Q: How can an antibody grip helices that mix acidic, basic and hydrophobic side chains? That is the problem at this site on the ISDra2 transposase TnpA.

Target: MTYVILPLEMKKGRGYVYQLEYHLIWCVKYRHQVLVGEVADGLKDILRDIAAQNGLEVITMEVMPDHVHLLLSATPQQAIPDFVKALKGASARRMFVAYPQLKEKLWGGNLWNPSYCILTVSENTRAQIQKYIESQHDKE

Starting Fv: VH: QVQLVQSGAEVKKPGASVKVSCKASGYTFTGYTMHWVRQAPGQGLEWMGRIFPGDGIAKYAPRLQDRVTMTRDTSTSTVYMELSSLRSEDTAVYYCARTSSLGPKYWGQGTTVTVSS VL: DVVMTQSPLSLPVTLGQPASISCKSSQSLQLSDGSSVLNWFQQRPGQSPRRLIYWASSRDSGVPDRFSGSGSGTDFTLKISRVEAEDVGVYYCMQALEEPYTFGQGTRLEIK

The two are predicted to dock like this:
């Protein structure tokens, strides 16, 4: 293959280029179906605000009754545990203030399960990248 | 388009009760909290309480809790506020307002209640 | 109850000039993430209140960008960068940290 190029949607910083996009998923504590109506609308607003305050770009967001999906773009300076903690922690605090009725089903004061799922997102598959890397040594 | 349409003006005597209605449209009625806020002539705003139409559970401002009742009818998408043992100081414009993000955002047109002897 | 105090109570302003309204709470409205649970409302003559700002600095959709909110903890400010004729009315801050929600006394903005 004579044409292997970087992804078209690369971002730039001082001395580097990157594409750091993540599919982040987390669930309501006990998988209660509380993210409906005003609670769902409010959560979307709050998460967009927290993301903006932390320099994260929300590409796509879906709020399901018992879980959240985010497609995020982050910079190389942002650590995954830090921005996940910011998104989940700050949203839980704000949500309990804005929607006190949540305490009826979540009496322990935890909106979210402590776990999360995070995946990197790319236009290239692992196999494509492996093949590209392996072919670099064969140029002679 | 969220719309809140309130019942018409009322004139009451001291000691009577008034029941103001607020009919909601343009959204899922049972999924959003409704607040009631009043404004005496030439004065500021006073939060009276809120109701969640999904379960009908209400919470009232302590100053009014002995005299105010909030209910809803899910079949007509309507919230009601009833204030009993009316006094002249209850003369005010009464607003319903729906929650969005943090507290009230979408307001009804207001209902004037006049309490006079 | 949280007491909300606004100043000034009357604010005459020249068209095109900036305006600034102060709101102070009797206790901190700040959460552990640094956000403050404060809203600003506008009430034009003869109309229902309209929310302008929530979470102290977040502008509602459809609110012109000449309106901005700032401050945290106990001290908050609503600014209008260039006052227009349509901005005449009464402005209220409101805390939503704990029930009962409480409002400031209002600031009447007038064109002089």
């Amino acid at each position: 293959m004579t044409y292997v190029i970087l992804p078209l949607e690369m971002k730039k910083g001082r001395g580097y280029v990157y594409q750091l996009e993540y599919h982040l998923i987390w669930c309501v504590k006990y998988r209660h179906q509380v993210l409906v109506g005003e609670v769902a609308d409010g959560l979307k607003d709050i998460l967009r605000d927290i993301a903006a305050q932390n320099g994260l770009e929300v590409i796509t967001m879906e709020v399901m009754p018992d879980h959240v999906h985010l497609l995020l773009s982050a910079t190389p300076q942002q650590a995954i545990p830090d921005f996940v903690k910011a998104l989940k922690g700050a949203s839980a605090r704000r949500m309990f203030v804005a929607y006190p009725q949540l305490k009826e089903k979540l009496w322990g004061g935890n909106l979210w399960n402590p776990s999360y799922c995070i995946l990197t997102v790319s236009e290239n598959t692992r196999a494509q990248i492996q093949k590209y890397i392996e072919s670099q040594h064969d140029k002679e | 388009q969220v719309q809140l349409v309130q019942s018409g003006a009322e004139v009451k005597k001291p000691g009577a009760s008034v029941k103001v209605s607020c009919k909601a449209s343009g959204y899922t009625f049972t999924g959003y909290t409704m607040h009631w806020v009043r404004q005496a002539p030439g004065q500021g705003l006073e939060w009276m309480g809120r109701i969640f139409p999904g379960d009908g559970i209400a919470k009232y401002a302590p100053r009014l809790q002995d005299r105010v009742t909030m209910t809803r009818d899910t079949s007509t998408s309507t919230v009601y506020m009833e204030l009993s043992s009316l006094r002249s100081e209850d003369t005010a414009v009464y607003y319903c307002a729906r929650t969005s993000s943090l507290g009230p955002k979408y307001w009804g047109q207001g209902t004037t209640v006049t309490v006079s002897s | 109850d949280v007491v909300m105090t606004q100043s000034p109570l009357s604010l005459p302003v020249t068209l095109g000039q900036p305006a600034s309204i102060s709101c102070k709470s009797s206790q901190s409205l700040q959460l552990s993430d640094g956000s403050s649970v404060l809203n600003w409302f506008q009430q034009r003559p003869g109309q229902s209140p309209r929310r302008l700002i929530y979470w102290a600095s977040s502008r509602d959709s459809g609110v012109p960008d000449r309106f901005s909110g700032s401050g945290s903890g106990t001290d908050f400010t609503l600014k209008i960068s260039r006052v227009e004729a349509e901005d005449v009315g009464v402005y209220y801050c409101m805390q939503a940290l704990e029930e009962p929600y409480t409002f400031g006394q209002g600031t009447r903005l007038e064109i002089k």

A: It must complement each patch without burying unpaired charges. All structures and outcomes here are computed, not measured. Numbering is sequential along each chain; binder residues are marked heavy or light, and the rest are the target's.

Q: Do heavy Ser100 to Gly and heavy Ser101 to Asn compromise binding?

A: No, the variant is predicted to match the start, which remains the baseline. Heavy position 100 makes no lasting contact either way. Heavy Asn101 keeps serine's hydrogen bonds to Asp45 and Tyr99, although light Tyr54 loses its bond to Asp45.

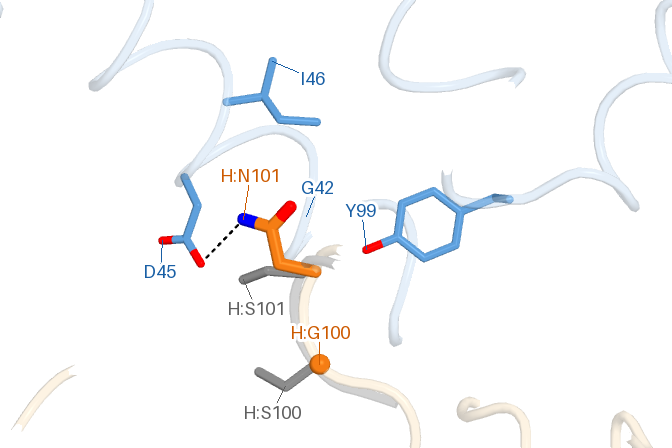
Heavy Ser100 to Gly and Ser101 to Asn, old side chains gray and new orange, with target Gly42, Asp45, Ile46 and Tyr99 blue. The close-ups each come from a single predicted structure, whose polar contacts are dashed; the discussion ignores those that don't recur across predictions.

Q: Do heavy Ile57 to Val, heavy Ser100 to Gly and light Ser58 to Lys favour or disfavour binding?

A: They favour predicted binding and become the baseline. Light Ser58 only grazes Asp49, whereas lysine forms salt bridges with Asp45 and Asp49. Heavy Val57 just brushes Glu104, and heavy Gly100 has no stable partner. Charge pairing is the likeliest explanation, though no substitution is isolated.

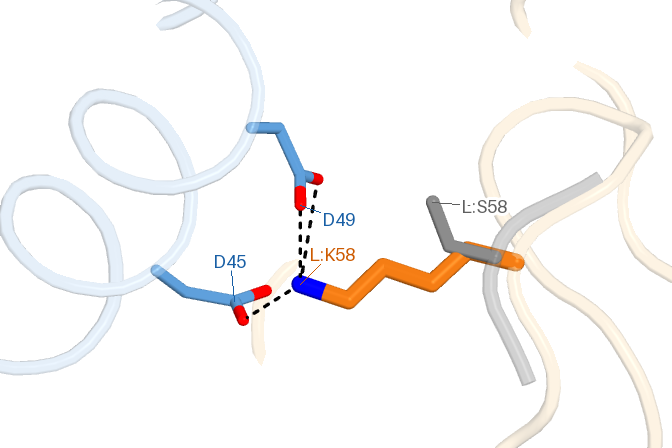
Light Ser58 to Lys, with Asp45 and Asp49.

Q: Would heavy Gly54 to Lys, Val57 to Ile and Ser101 to Asn be a step backward?

A: More like standing still, by prediction, so the baseline stays. Heavy Lys54 finds no partner, heavy Ile57 rests against Glu104, and heavy Asn101 trades the Asp45 hydrogen bond for packing.

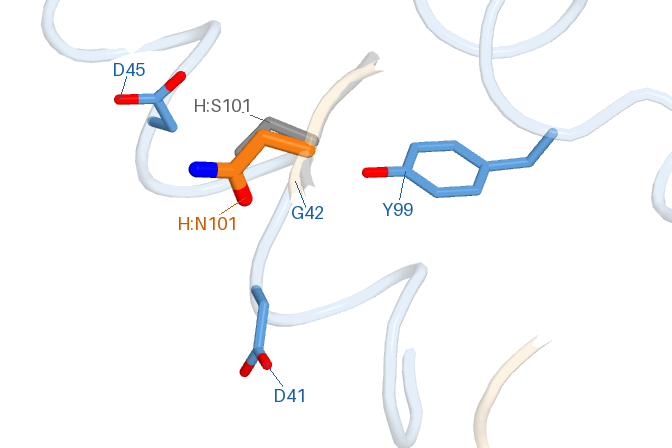
Heavy Ser101 to Asn, with Asp41, Gly42, Asp45 and Tyr99.

Q: Is heavy Tyr32 to Asn with light Lys58 to Arg favourable or unfavourable?

A: Unfavourable in the model, and not kept. Heavy Asn32 still touches Glu38 but loses tyrosine's contacts with Gly37 and Asp41, and heavy Gly31 loses its backbone bond to Glu38. Light Arg58 keeps only the Asp45 salt bridge. Either substitution could be responsible.

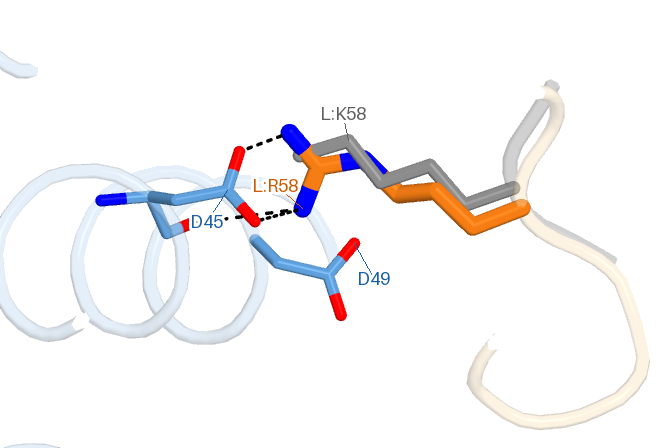
Light Lys58 to Arg, with Asp45 and Asp49.

Q: How does the variant with heavy Ser101 to Met, light Asp33 to Leu and light Ser35 to Glu fare?

A: Far worse, as computed, and it is dropped. Heavy Met101 lies against Gly42, Ile46 and Tyr99 but gives up serine's hydrogen bonds, and Asp45 also loses its bonds to light Tyr54 and Lys58. Light Leu33 cannot form a salt bridge with Arg94, though light Glu35 now does. Stranding Asp45 may be the main cost.

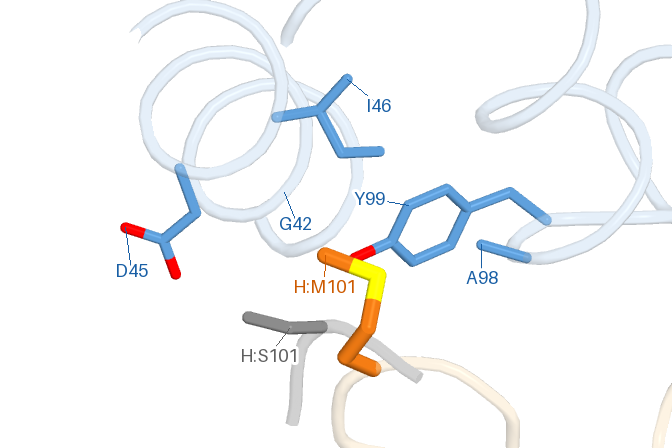
Heavy Ser101 to Met, with Gly42, Asp45, Ile46 and Tyr99.

Q: Would heavy Gly31 to Tyr, light Leu31 to Val and light Lys58 to Tyr make the binder better?

A: Probably not; it looks far worse, and the baseline holds. The original residues supply, respectively, a backbone bond to Glu38, packing against Arg94 and Val97, and salt bridges to Asp45 and Asp49. The variant cannot be placed reliably, so its contacts are unknown.

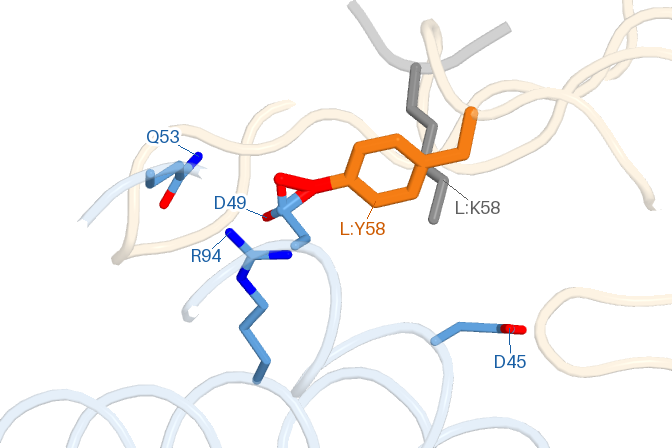
Light Lys58 to Tyr, with Asp45, Asp49, Gln53 and Arg94.

Q: Does light Glu99 to Met compromise binding?

A: Yes, slightly, in the prediction, so glutamate stays. Methionine sits against Pro100, which glutamate hardly reaches. That added contact does not explain the decline.

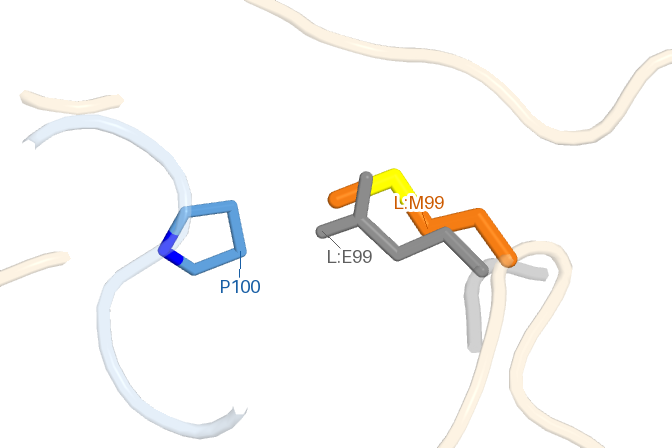
Light Glu99 to Met, with Pro100.

Q: Do heavy Tyr32 to Arg, light Asp33 to Tyr and light Tyr101 to Leu favour or disfavour binding?

A: They strongly disfavour predicted binding and are discarded. In the baseline, heavy Tyr32 bonds to Asp41, light Asp33 pairs with Arg94, and light Tyr101 skims Val97 and Pro100. Losing the polar pairs may matter, but the new arrangement is too uncertain to tell.

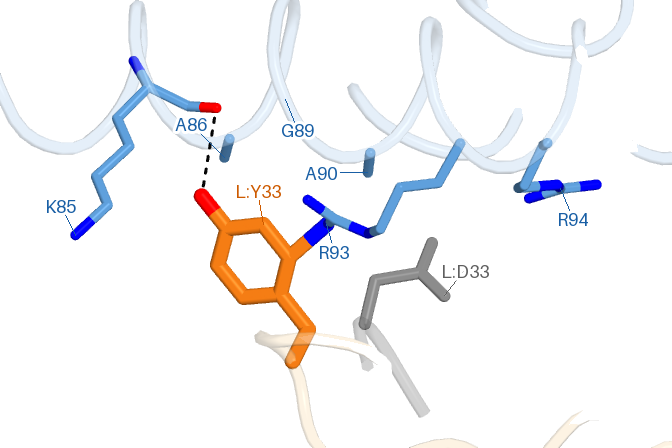
Light Asp33 to Tyr, with Ala90, Arg93, Arg94 and nearby residues.

Q: Would light Val37 to Ala be a step backward?

A: No, a small predicted step forward, and the new baseline. Valine presses against Val97, while alanine scarcely meets it. A smaller side chain might ease crowding, but the contacts alone do not explain the gain.

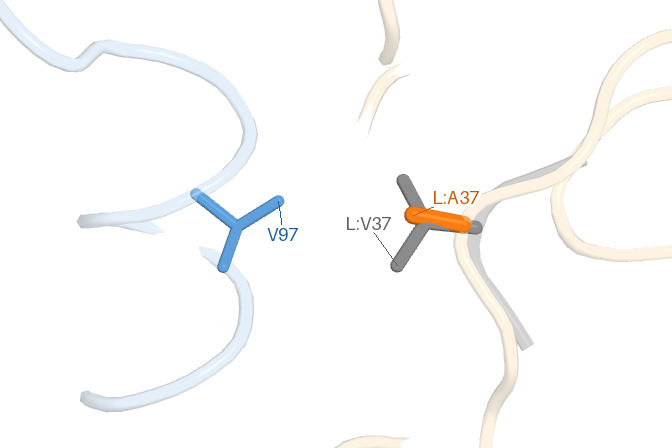
Light Val37 to Ala, with Val97.

Q: Is heavy Val57 to Ile with heavy Ser101 to Asn favourable or unfavourable?

A: Slightly favourable as modelled, and both join the baseline. Heavy position 57 only brushes Glu104 either way. Heavy Asn101 keeps the Asp45 hydrogen bond and exchanges the Tyr99 backbone bond for packing against Ile46. Light Trp55 gains contact with Val97, and light Lys58 regains its Asp49 salt bridge. Both substitutions also appear in an earlier neutral variant, so context probably matters.

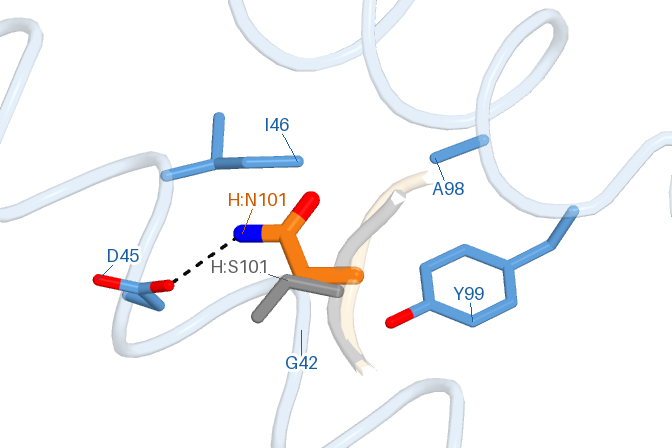
Heavy Ser101 to Asn, with Gly42, Asp45, Ile46 and Tyr99.

Q: How do heavy Pro53 to Ser, heavy Asn101 to Ser and light Ala96 to Ser fare?

A: They are predicted to fare worse, leaving the baseline unchanged. Heavy Ser101 holds Asp45 but loses Ile46, and those gains at light Trp55 and Lys58 disappear. The other two substitutions change no contacts of their own, though removing proline could loosen its loop.

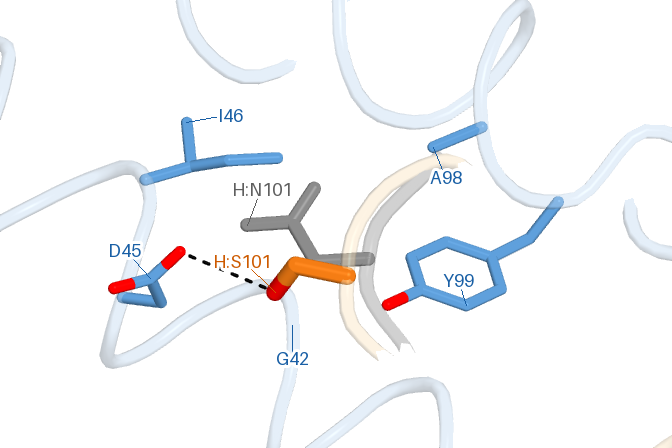
Heavy Asn101 to Ser, with Gly42, Asp45, Ile46 and Tyr99.

Q: Would heavy Thr99 to Leu make the binder better?

A: Probably not; it looks unchanged, so threonine stays. Leucine loses threonine's packing against Glu38, and heavy Phe52 loses its own, suggesting both contacts are dispensable.

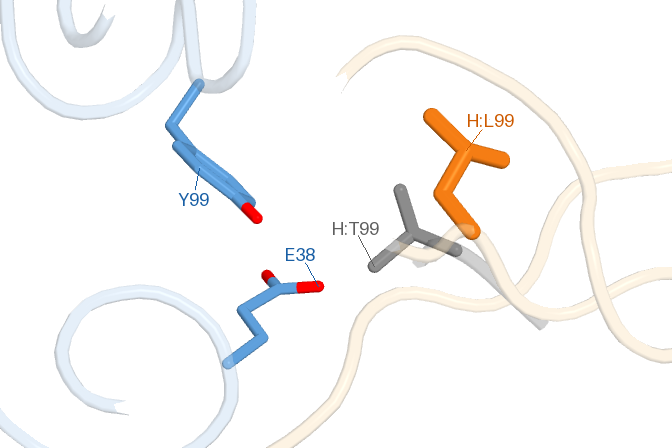
Heavy Thr99 to Leu, with Glu38 and Tyr99.

Q: Do heavy Asn101 to Trp and light Trp55 to Asn compromise binding?

A: Yes, severely, by prediction, and neither is kept. One puts a bulky ring where an amide bonds to Asp45; the other removes the ring covering Arg94 and Val97. Either could hurt, but no trustworthy placement emerges to show how.

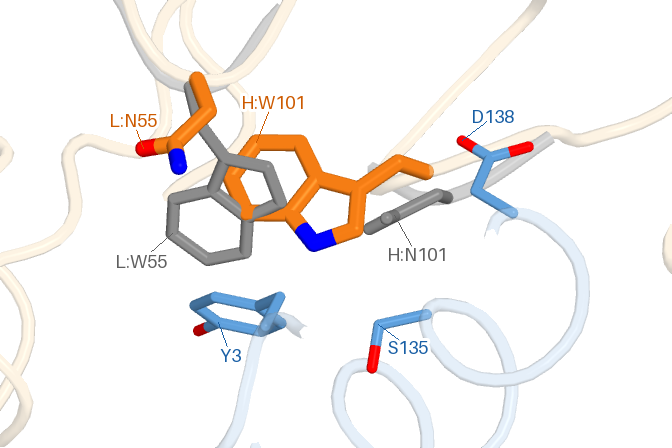
Heavy Asn101 to Trp and light Trp55 to Asn, the old binder overlaid on the new pose, with target Tyr3, Ser135 and Asp138.

Q: Do heavy Leu102 to Pro and light Lys58 to Thr favour or disfavour binding?

A: They greatly disfavour modelled binding and are dropped. Heavy Pro102 keeps Ala98 but loses Val97, and light Thr58 cannot form the Asp49 salt bridge. Asp45 also loses hydrogen bonds from heavy Asn101 and light Tyr54, perhaps because proline reshapes the loop.

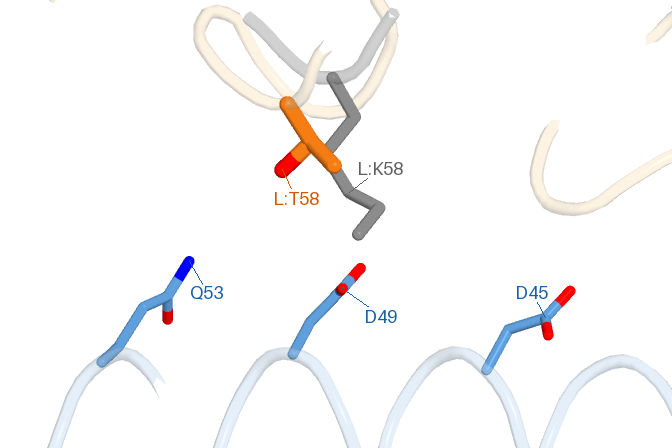
Light Lys58 to Thr, with Asp45, Asp49 and Gln53.

Q: Would heavy Phe52 to Asp, heavy Thr99 to Asn and light Ala37 to Pro be a step backward?

A: No, the prediction stands still, as does the baseline. Heavy Asp52 loses the ring's contact with Glu38, heavy Asn99 replaces packing there with a hydrogen bond, and light Pro37 meets Val97 more fully. Light Lys58 loses its Asp49 salt bridge, so gains and losses may cancel.

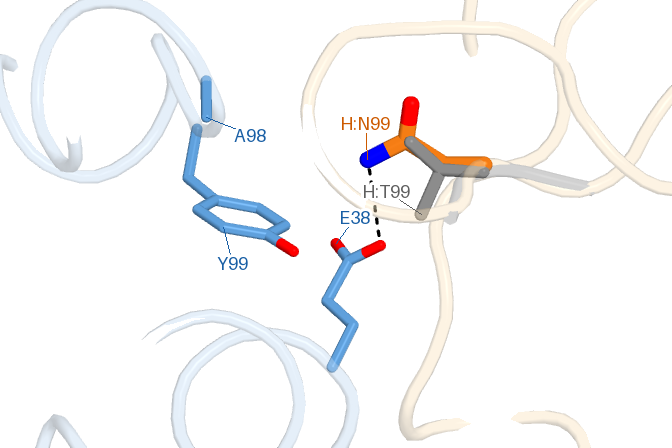
Heavy Thr99 to Asn, with Glu38, Ala98 and Tyr99.

Q: Is heavy Leu102 to Phe favourable or unfavourable?

A: Neither; it looks neutral, and leucine stays. Both hydrophobic side chains cover Val97 and Ala98. Heavy Asn101 loses its Asp45 hydrogen bond and Ile46 contact at no evident cost.

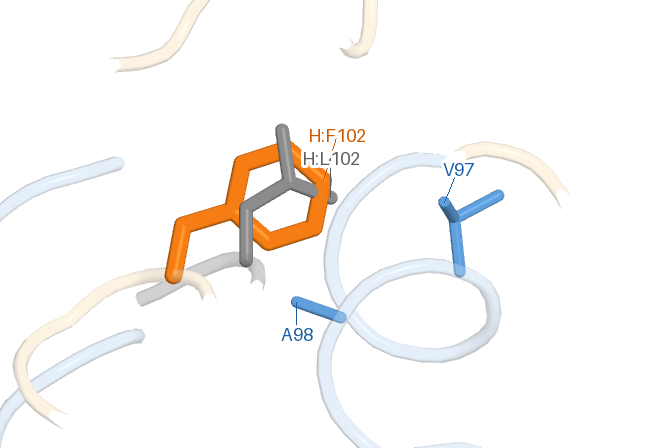
Heavy Leu102 to Phe, with Val97 and Ala98.

Q: How does heavy Ala58 to Thr with heavy Lys105 to Glu fare?

A: About equally in the model, so the baseline stands. Neither position has a lasting target contact before or after, which may be why even a charge reversal is tolerated.

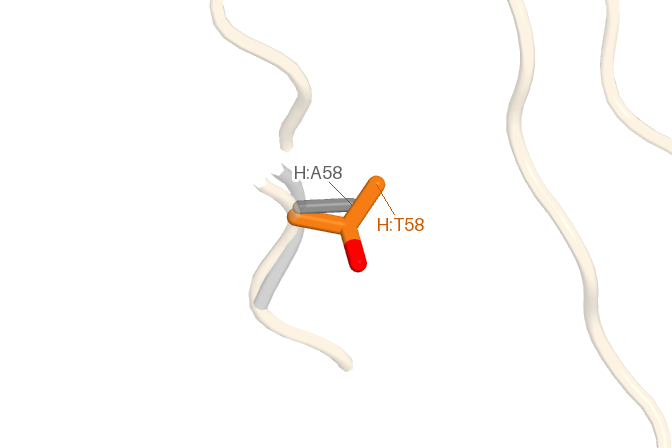
Heavy Ala58 to Thr, with no target residue close enough to draw.

Q: Which design is best overall?

A: The one carrying heavy Ser100 to Gly, heavy Ser101 to Asn, light Val37 to Ala and light Ser58 to Lys. It is predicted to bind far better than the start, with a confidently modelled interface.

Its sequence: VH: QVQLVQSGAEVKKPGASVKVSCKASGYTFTGYTMHWVRQAPGQGLEWMGRIFPGDGIAKYAPRLQDRVTMTRDTSTSTVYMELSSLRSEDTAVYYCARTGNLGPKYWGQGTTVTVSS VL: DVVMTQSPLSLPVTLGQPASISCKSSQSLQLSDGSSALNWFQQRPGQSPRRLIYWASKRDSGVPDRFSGSGSGTDFTLKISRVEAEDVGVYYCMQALEEPYTFGQGTRLEIK

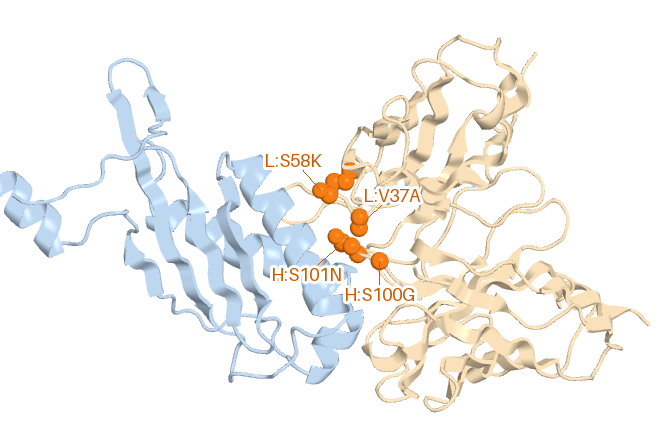
The final complex, target pale blue and binder pale orange, with side chains that differ from the start as orange spheres.

Q: What does this target want from a binder?

A: Along the acidic helix, the predictions favour hydrogen bonding and positive charge: heavy Gly31, Tyr32 and Thr33 around target Glu38 and Asp41, a compact polar residue at heavy 101 and light Tyr54 by target Asp45, and light Lys58 by target Asp49.

Along the other helix, they favour acidic light Asp33 opposite Arg94, with hydrophobic light Leu31, light Trp55 and heavy Leu102 or Phe102 covering the surface from target Arg94 to Ala98. Alanine has a slight edge over valine at light 37.

They argue against bulk at heavy 101, proline at heavy 102, and replacing heavy Tyr32 or light Asp33, Trp55 or Lys58, though each warning rests on combined substitutions. More contact alone does not ensure better predicted binding.